User: What surface does this minibinder cover on dihydrolipoamide dehydrogenase from Zhouia amylolytica?

Target: MKKLFYLVVFSFVIISCEGEQGPPGQDGQDGQDGQMIKPQAVEVTVDLRGVNGYYEFLEYPDGVSVEESDVIMAFQKVVYGVNGEYIWEPLPRILFGNSYTYSYLYDYDPAVISFFIDGSNDWRSHMTEEMNAGLIFRYVIIPTELIQGVDTTNYDSIMQTLNIKEIKSLN

Starting binder: MIRRFEIEFIALDADGDPYLVDATIEIADEGGQLSVARVEARSPDIDGDPLDDPDVRRKVRELQKALARQLRAER

A model of the two together, with the target as the first chain:
């Protein structure tokens, strides 16, 4: 007979809601030019080491604002070949060791975007300098008005479909 | 500057059973750069480094994020 008193379950599955459906008439405003609805892309290099708890937060660069309804997709530069070939892998990026897992993760709100590592078992004991330092991420801020029809899990598709030419460098 | 947090929270063990953690978390703030200076956990279910506990790591990140927002608002 189980004697354990369960404080059952407050495990939350947070299901993010996208922004509202585009009601007609939202676009009738002469906003300022710096306030136009446009996607933005930002590149950042961070260290996620034990000293910062494998966690780094970043304020958005000057000229970038994020609204509650915006969607941010994040990608990590992953070098695959000996000649410097690379791709942009979407986050979350989940990796498997022999007896552990670790993942590169992100979250955001209108104030900050954060990158972090978490994992299973003794994952921290398996970290190397290459896994923790000089990590290159890109993120794309997509206004909810522009998200329909975009393959948000594919970096090249996002950049091409939304015609993003400039990538701001945070650091 | 060291920011010290005294917190209590419920964690889950590998079987999904709840246990109480009473923790001291110190976060160093060096010009807006945050580092995890010290983590102590007082729980009979935590032996060794408290940062091996996934719920402790999540709480540390929550505090780093909350502190980051506070520092932004003070500017």
């Amino acid at each position: 007979m189980k004697k354990l008193f369960y404080l059952v379950v407050f495990s939350f599955v947070i299901i993010s809601c996208e922004g509202e459906q585009g009601p007609p008439g939202q676009d009738g405003q002469d906003g300022q030019d710096g306030q136009m609805i446009k996607p933005q892309a930002v590149e950042v290099t961070v260290d996620l080491r034990g000293v910062n708890g494998y966690y780094e937060f970043l304020e958005y660069p000057d000229g970038v604002s994020v609204e509650e309804s915006d969607v941010i997709m994040a990608f990590q530069k992953v070098v695959y070949g000996v000649n410097g070939e690379y791709i942009w892998e979407p986050l979350p990026r989940i990796l498997f060791g022999n007896s552990y897992t670790y993942s590169y993760l992100y979250d955001y709100d209108p104030a900050v975007i954060s990158f972090f590592i978490d994992g299973s078992n003794d994952w921290r004991s398996h970290m190397t300098e290459e896994m923790n330092a000089g990590l290159i991420f890109r993120y794309v801020i997509i206004p909810t008005e522009l998200i329909q029809g975009v393959d948000t899990t594919n970096y090249d598709s996002i950049m091409q479909t939304l015609n993003i030419k400039e990538i701001k460098s945070l650091n | 500057m060291i920011r010290r947090f005294e917190i209590e929270f419920i964690a889950l063990d590998a079987d999904g059973d709840p246990y109480l953690v009473d923790a001291t978390i110190e976060i160093a703030d060096e010009g807006g750069q945050l580092s995890v200076a010290r983590v102590e956990a007082r729980s009979p279910d935590i032996d060794g480094d408290p940062l091996d506990d996934p719920d402790v790591r999540r709480k540390v990140r929550e505090l780093q994020k909350a502190l980051a927002r506070q520092l932004r608002a003070e500017r």

Expert: It covers a sheet bearing the target's aromatic Tyr55, Phe57 and Phe116, bordered by acidic Glu59, Asp107, Asp109 and Asp118. The target's Val51 loop and helical Trp123 and Arg124 flank it. All structures and outcomes here are model predictions, plausible but untested.

User: How does the binder fare with tryptophan in place of Leu34 and alanine in place of Ser35?

Expert: It is less likely to bind, by the model. In the third strand, tryptophan only repeats leucine's contact with target Phe57, while alanine nearly loses serine's contact with target Val51.

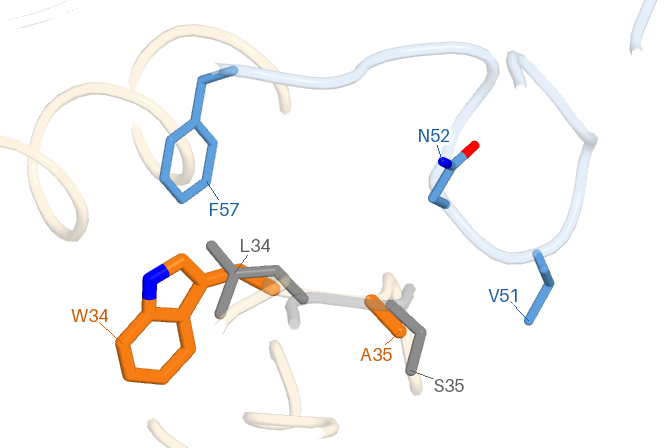
Tryptophan in place of Leu34 and alanine in place of Ser35 near Val51 and Phe57, with old side chains gray, new ones orange and target residues blue. Here and below, any dashes link polar atoms that lie close in one sampled model; the text goes by what most predictions agree on, which may be fewer bonds.

User: What about phenylalanine in place of Pro18 and tryptophan in place of Ser35?

Expert: This mutant is far inferior by the score, with no reliable placement on the target. Pro18, in the second strand, had no lasting contact; tryptophan may be too bulky beside target Val51.

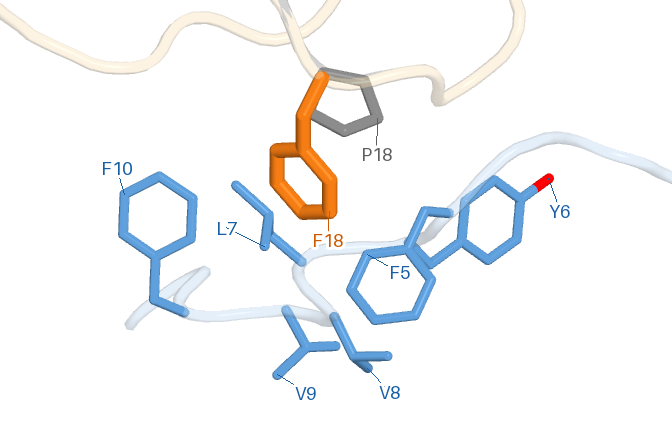
Phenylalanine in place of Pro18, overlaid on the earlier pose near target residues Phe5 to Phe10.

User: And leucine in place of both Ile10 and Arg61?

Expert: Binding is less likely, by the model. Position 10 stays off the interface. On the helix, Arg61 lay against target Tyr55 and Phe116 and paired with Asp118; leucine loses that salt bridge and meets Asn52, Tyr55 and Phe57 in a different pose.

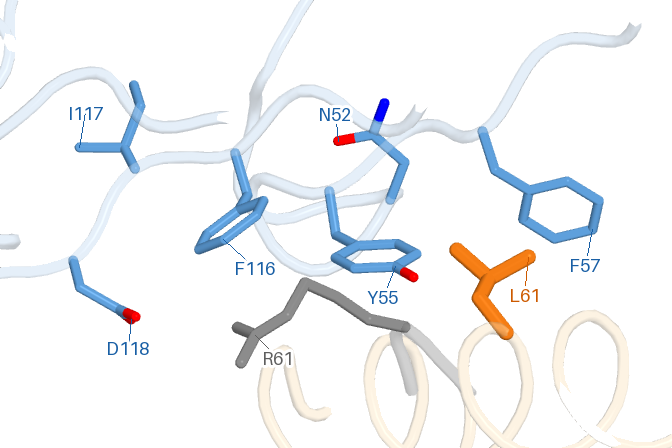
Leucine in place of Arg61, with target Tyr55, Phe57, Phe116 and Asp118.

User: Leucine in place of Pro18, with phenylalanine in place of Arg61?

Expert: The model finds this far more likely to bind, so it becomes the working design. Phe61 rests against target Tyr55, Phe116 and Asp118, plausibly suiting the aromatic patch. The binder shifts, its Val36 trading a backbone bond with target Val51 for packing on Asn52 and Tyr55, and its Ile27 reaching target Phe57. Leu18 makes no stable contact, but may still contribute.

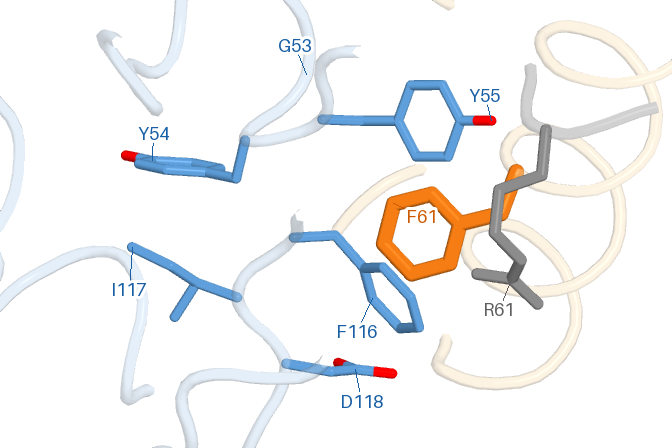
Phenylalanine in place of Arg61 near target Tyr55, Phe116 and Asp118, with the old binder overlaid on the new pose.

User: Histidine in place of Arg57 and serine in place of Arg72?

Expert: The score is about level, so the working design stays. Both helix positions lose salt bridges, to target Asp118 and Glu59 respectively. Histidine still touches Trp123, serine hydrogen-bonds to Glu59, and binder Arg58 takes over Asp118, perhaps compensating.

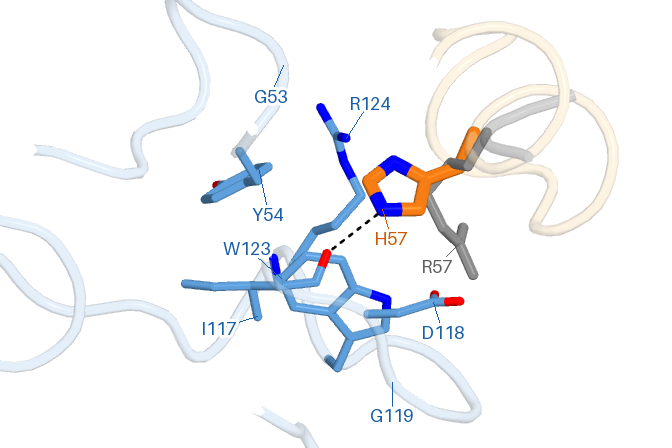
Histidine in place of Arg57, with target Ile117, Asp118 and Trp123.

User: Glutamine in place of Arg38 and isoleucine in place of Val39?

Expert: By the score, this is far inferior. Glutamine gains contact with target Val51, and isoleucine keeps valine's backbone bond to it. But the binder shifts, and its helix loses hydrogen bonds to target Asn52 and Gly119, which may be the cost.

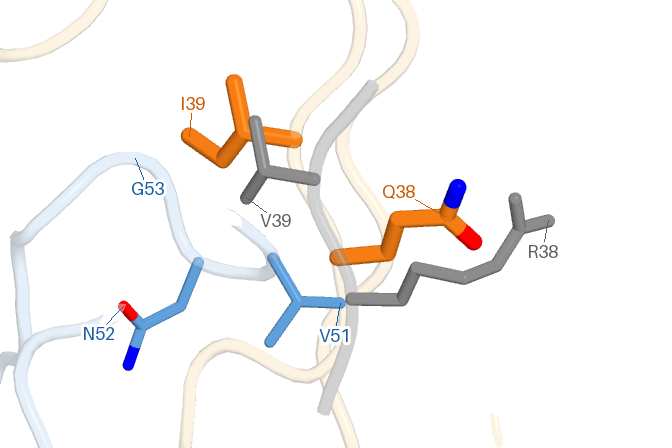
Glutamine in place of Arg38 and isoleucine in place of Val39, beside target Val51, Asn52 and Gly53.

User: Tyrosine in place of Leu12 and histidine in place of Lys65?

Expert: The predicted chance of binding hardly moves, and neither is kept. Position 12 is off the interface, while histidine exchanges lysine's salt bridge to target Asp107 for a hydrogen bond to Asp109, apparently a fair trade.

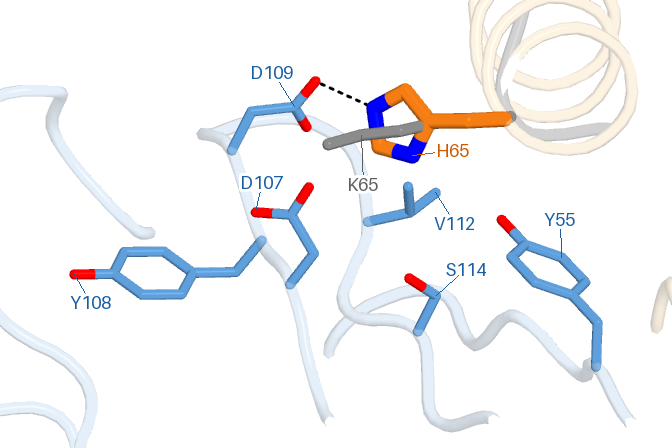
Histidine in place of Lys65, with target Asp107 and Asp109.

User: Lysine in place of Arg38 and methionine in place of Leu51?

Expert: The score is much the same, leaving the working design unchanged. Lysine grazes target Val51 as arginine did. Loop position 51, previously just brushing target Arg124, bonds to it through the backbone, without evident benefit.

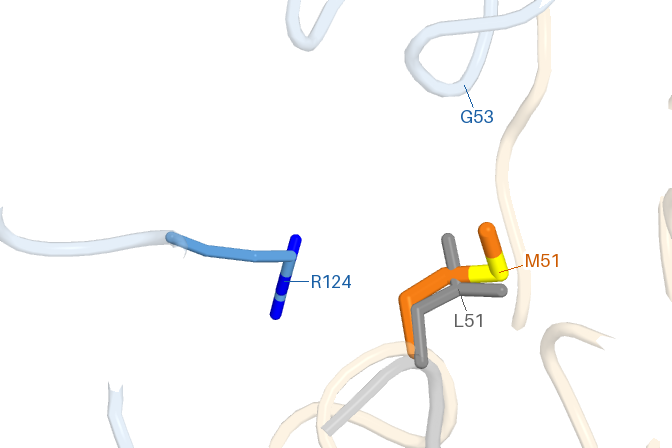
Methionine in place of Leu51, near target Gly53 and Arg124.

User: Phenylalanine in place of Asp52 and lysine in place of Arg72?

Expert: The mutant is much less likely to bind, by the model. Phenylalanine touches target Arg124 but cannot pair with its charge, and binder Asp49 loses its bridge there too. Lysine barely reaches target Glu59. Since serine was tolerated at 72, the loop replacement seems the likelier cause.

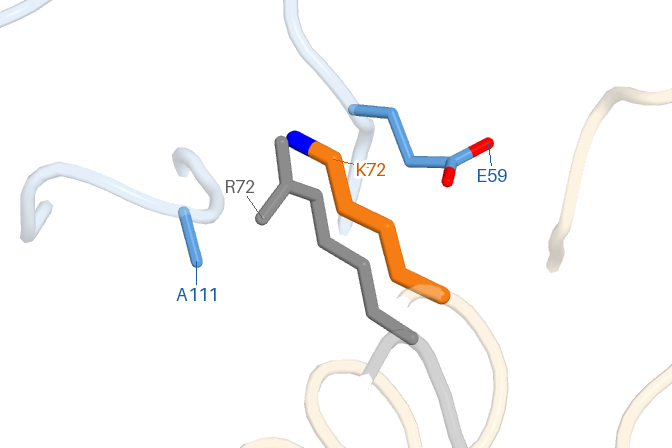
Lysine in place of Arg72, with target Glu59 and Ala111.

User: Methionine in place of Lys65 and valine in place of Ala68?

Expert: The result is greatly inferior by the score. Methionine meets target Val112 but abandons the Asp107 salt bridge. Valine touches target Phe57 as alanine did, though its branched shape suits helices poorly, and binder Gln64 loses its bond to target Asn52.

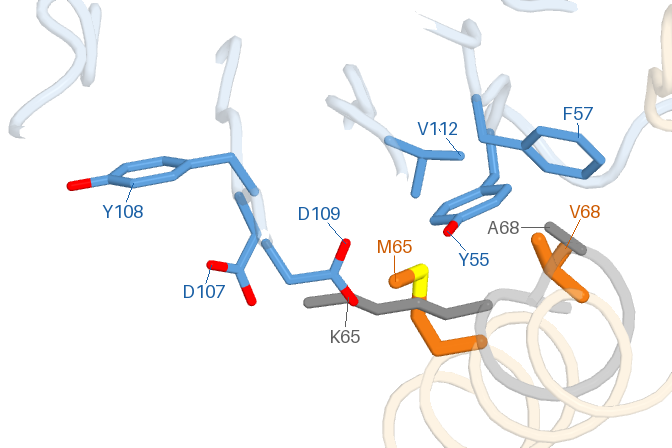
Methionine in place of Lys65 and valine in place of Ala68, with target Phe57, Asp107 and Val112.

User: Proline in place of Leu18 and tyrosine in place of Gln64?

Expert: The model makes binding far less likely. Position 18 remains out of contact. Tyrosine keeps glutamine's contacts with target Asn52 and Tyr55 and adds Phe57, but its bulk may displace the binder, whose Ile27 leaves that ring.

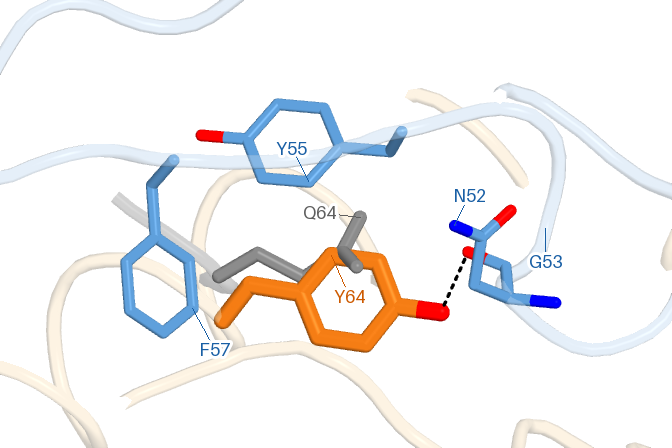
Tyrosine in place of Gln64, with target Asn52, Tyr55 and Phe57.

User: Glutamate in place of Asp49 and leucine in place of Ala68?

Expert: This pair is markedly inferior by the score. Despite keeping its charge, the longer glutamate loses the salt bridge to target Arg124, suggesting that geometry matters. Leucine, like alanine, touches only target Phe57.

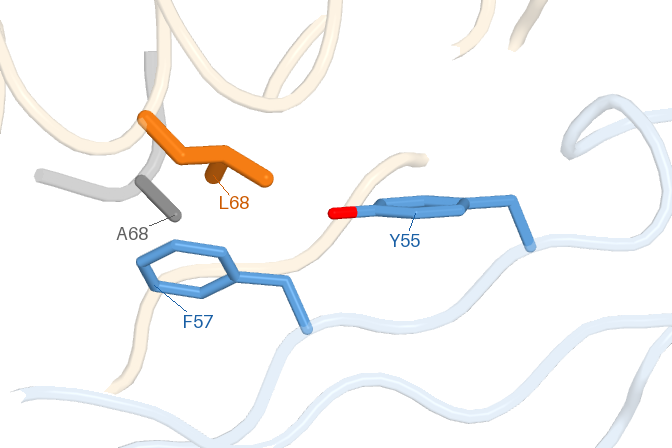
Leucine in place of Ala68, with target Tyr55 and Phe57.

User: Isoleucine in place of Leu51 and glutamine in place of Ala68?

Expert: It is far less likely to bind, by the model. Isoleucine gains contact with target Arg124, and glutamine adds Val112 to Phe57. A polar amide may suit that greasy spot poorly, and binder Ile27 slips off target Phe57.

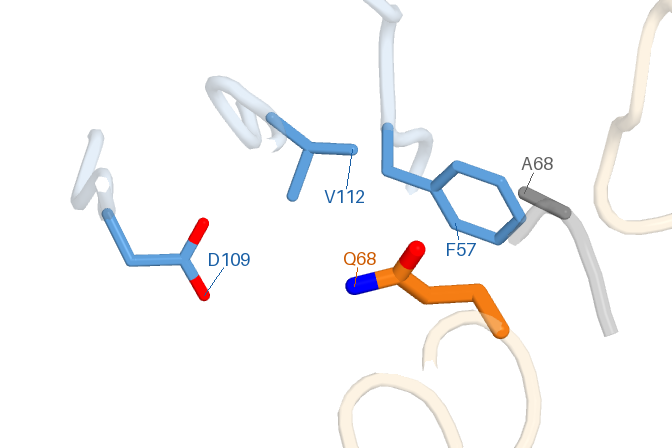
Glutamine in place of Ala68, with target Phe57 and Val112.

User: Lysine in place of both Asp52 and Arg57?

Expert: The mutant is far inferior by the score and has no dependable pose. Reversing the charge at 52 probably turns attraction to target Arg124 into repulsion, and lysine may not reproduce Arg57's bonds to target Asp118 and Gly119.

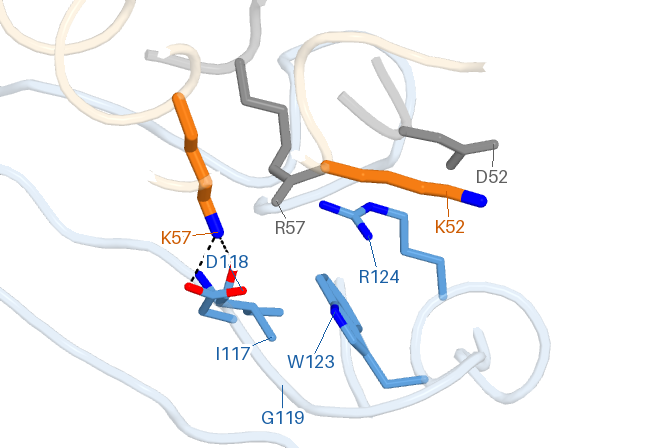
Lysine in place of both Asp52 and Arg57, with target Asp118, Gly119 and Arg124.

User: Isoleucine in place of Val36 and arginine in place of Gln64?

Expert: Predicted binding becomes much less likely. Both keep their contacts around target Asn52 and Tyr55, but both are larger, which may explain why the binder shifts and its Arg69 loses the bridge to target Asp109.

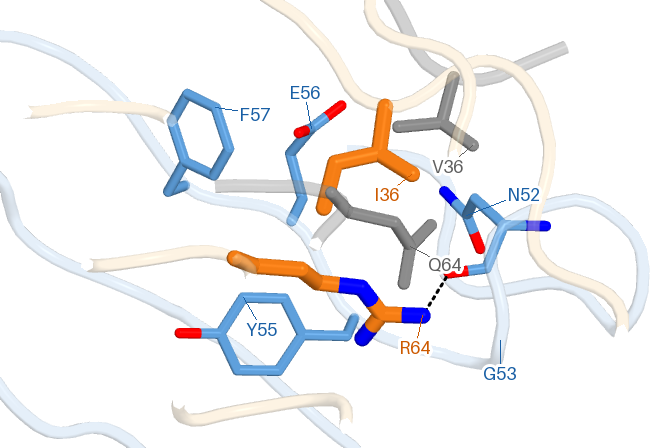
Isoleucine in place of Val36 and arginine in place of Gln64, with target Asn52, Tyr55 and Phe57.

User: Leucine in place of Arg38 and valine in place of Ala68?

Expert: By the score, it is inferior. Position 38 still only skims target Val51, and 68 still touches Phe57. Binder Gln64 again loses its bond to target Asn52, hinting that valine disturbs the helix's seating.

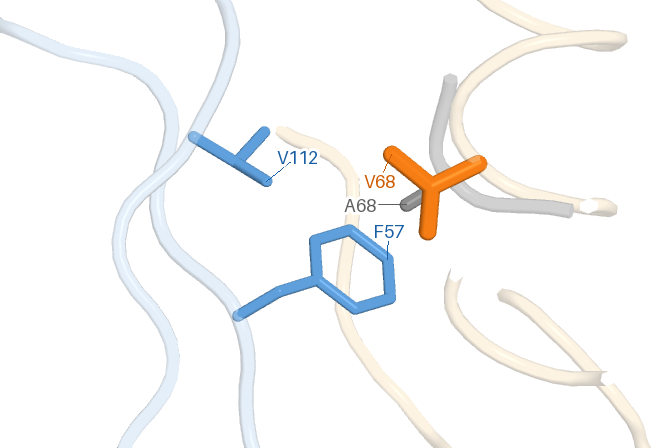
Valine in place of Ala68, with target Phe57 and Val112.

User: Arginine in place of Phe61 and phenylalanine in place of Ala68?

Expert: This is more likely to bind, by the model, and becomes the working design. Arginine restores the salt bridge to target Asp118 while still lying against Tyr55 and Phe116. Phenylalanine extends from target Phe57 to Glu59 and Val112, its flat ring perhaps fitting where other side chains did not. Their contributions cannot be separated.

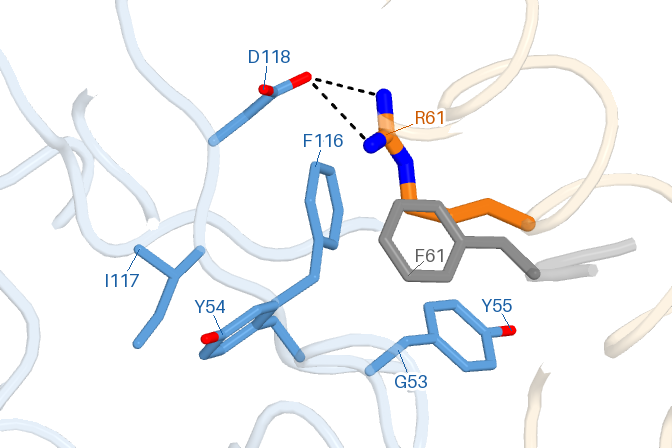
Arginine in place of Phe61, with target Tyr55, Phe116 and Asp118.

User: Proline in place of Leu18 and leucine in place of Gln64?

Expert: The score is essentially unchanged, and neither is adopted. Position 18 still makes no lasting contact. Leucine loses the hydrogen bond to target Asn52 but touches Phe57 as well as Tyr55, possibly offsetting the loss.

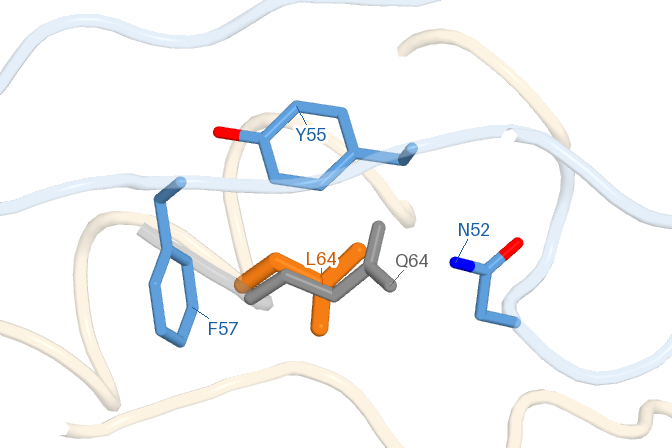
Leucine in place of Gln64, with target Asn52, Tyr55 and Phe57.

User: Which design is best overall, and what does this target want?

Expert: The best has leucine in place of Pro18 and phenylalanine in place of Ala68, and is far more likely to bind than the start, by the model.

Final binder: MIRRFEIEFIALDADGDLYLVDATIEIADEGGQLSVARVEARSPDIDGDPLDDPDVRRKVRELQKALFRQLRAER

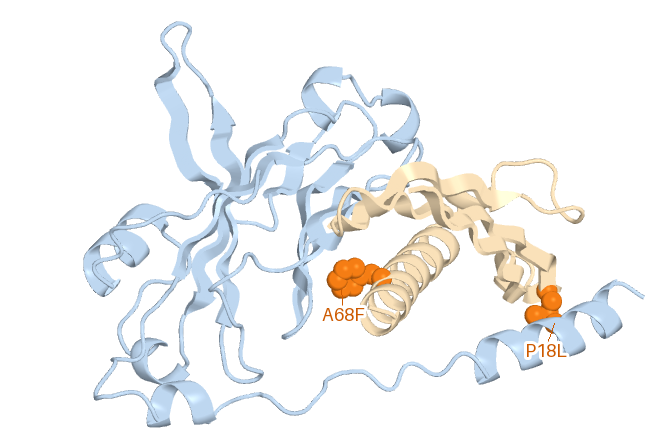
The final complex, with the target pale blue, the binder pale orange and side chains that differ from the start as orange spheres.

The predictions favor hydrophobic cover for target Phe57, from binder Ile27, Leu34, Val36 and Phe68, with Val39 bonding to the backbone of target Val51. Against target Tyr55 and Phe116, position 61 suits arginine or phenylalanine, while 64 takes glutamine or leucine.

Around that core they favor complementary charges. Binder Asp49 and Asp52 hold target Arg124, Arg57 and Arg61 meet Asp118, Lys65 meets Asp107, Arg69 meets Asp109, and Arg72 and Arg75 meet Glu59. Some smaller polar residues are tolerated at 57, 65 and 72.

The predictions discourage altering the two loop aspartates, enlarging Val36 or Val39, tyrosine or arginine at 64, and valine, leucine or glutamine at 68, though each of these was tried alongside another replacement.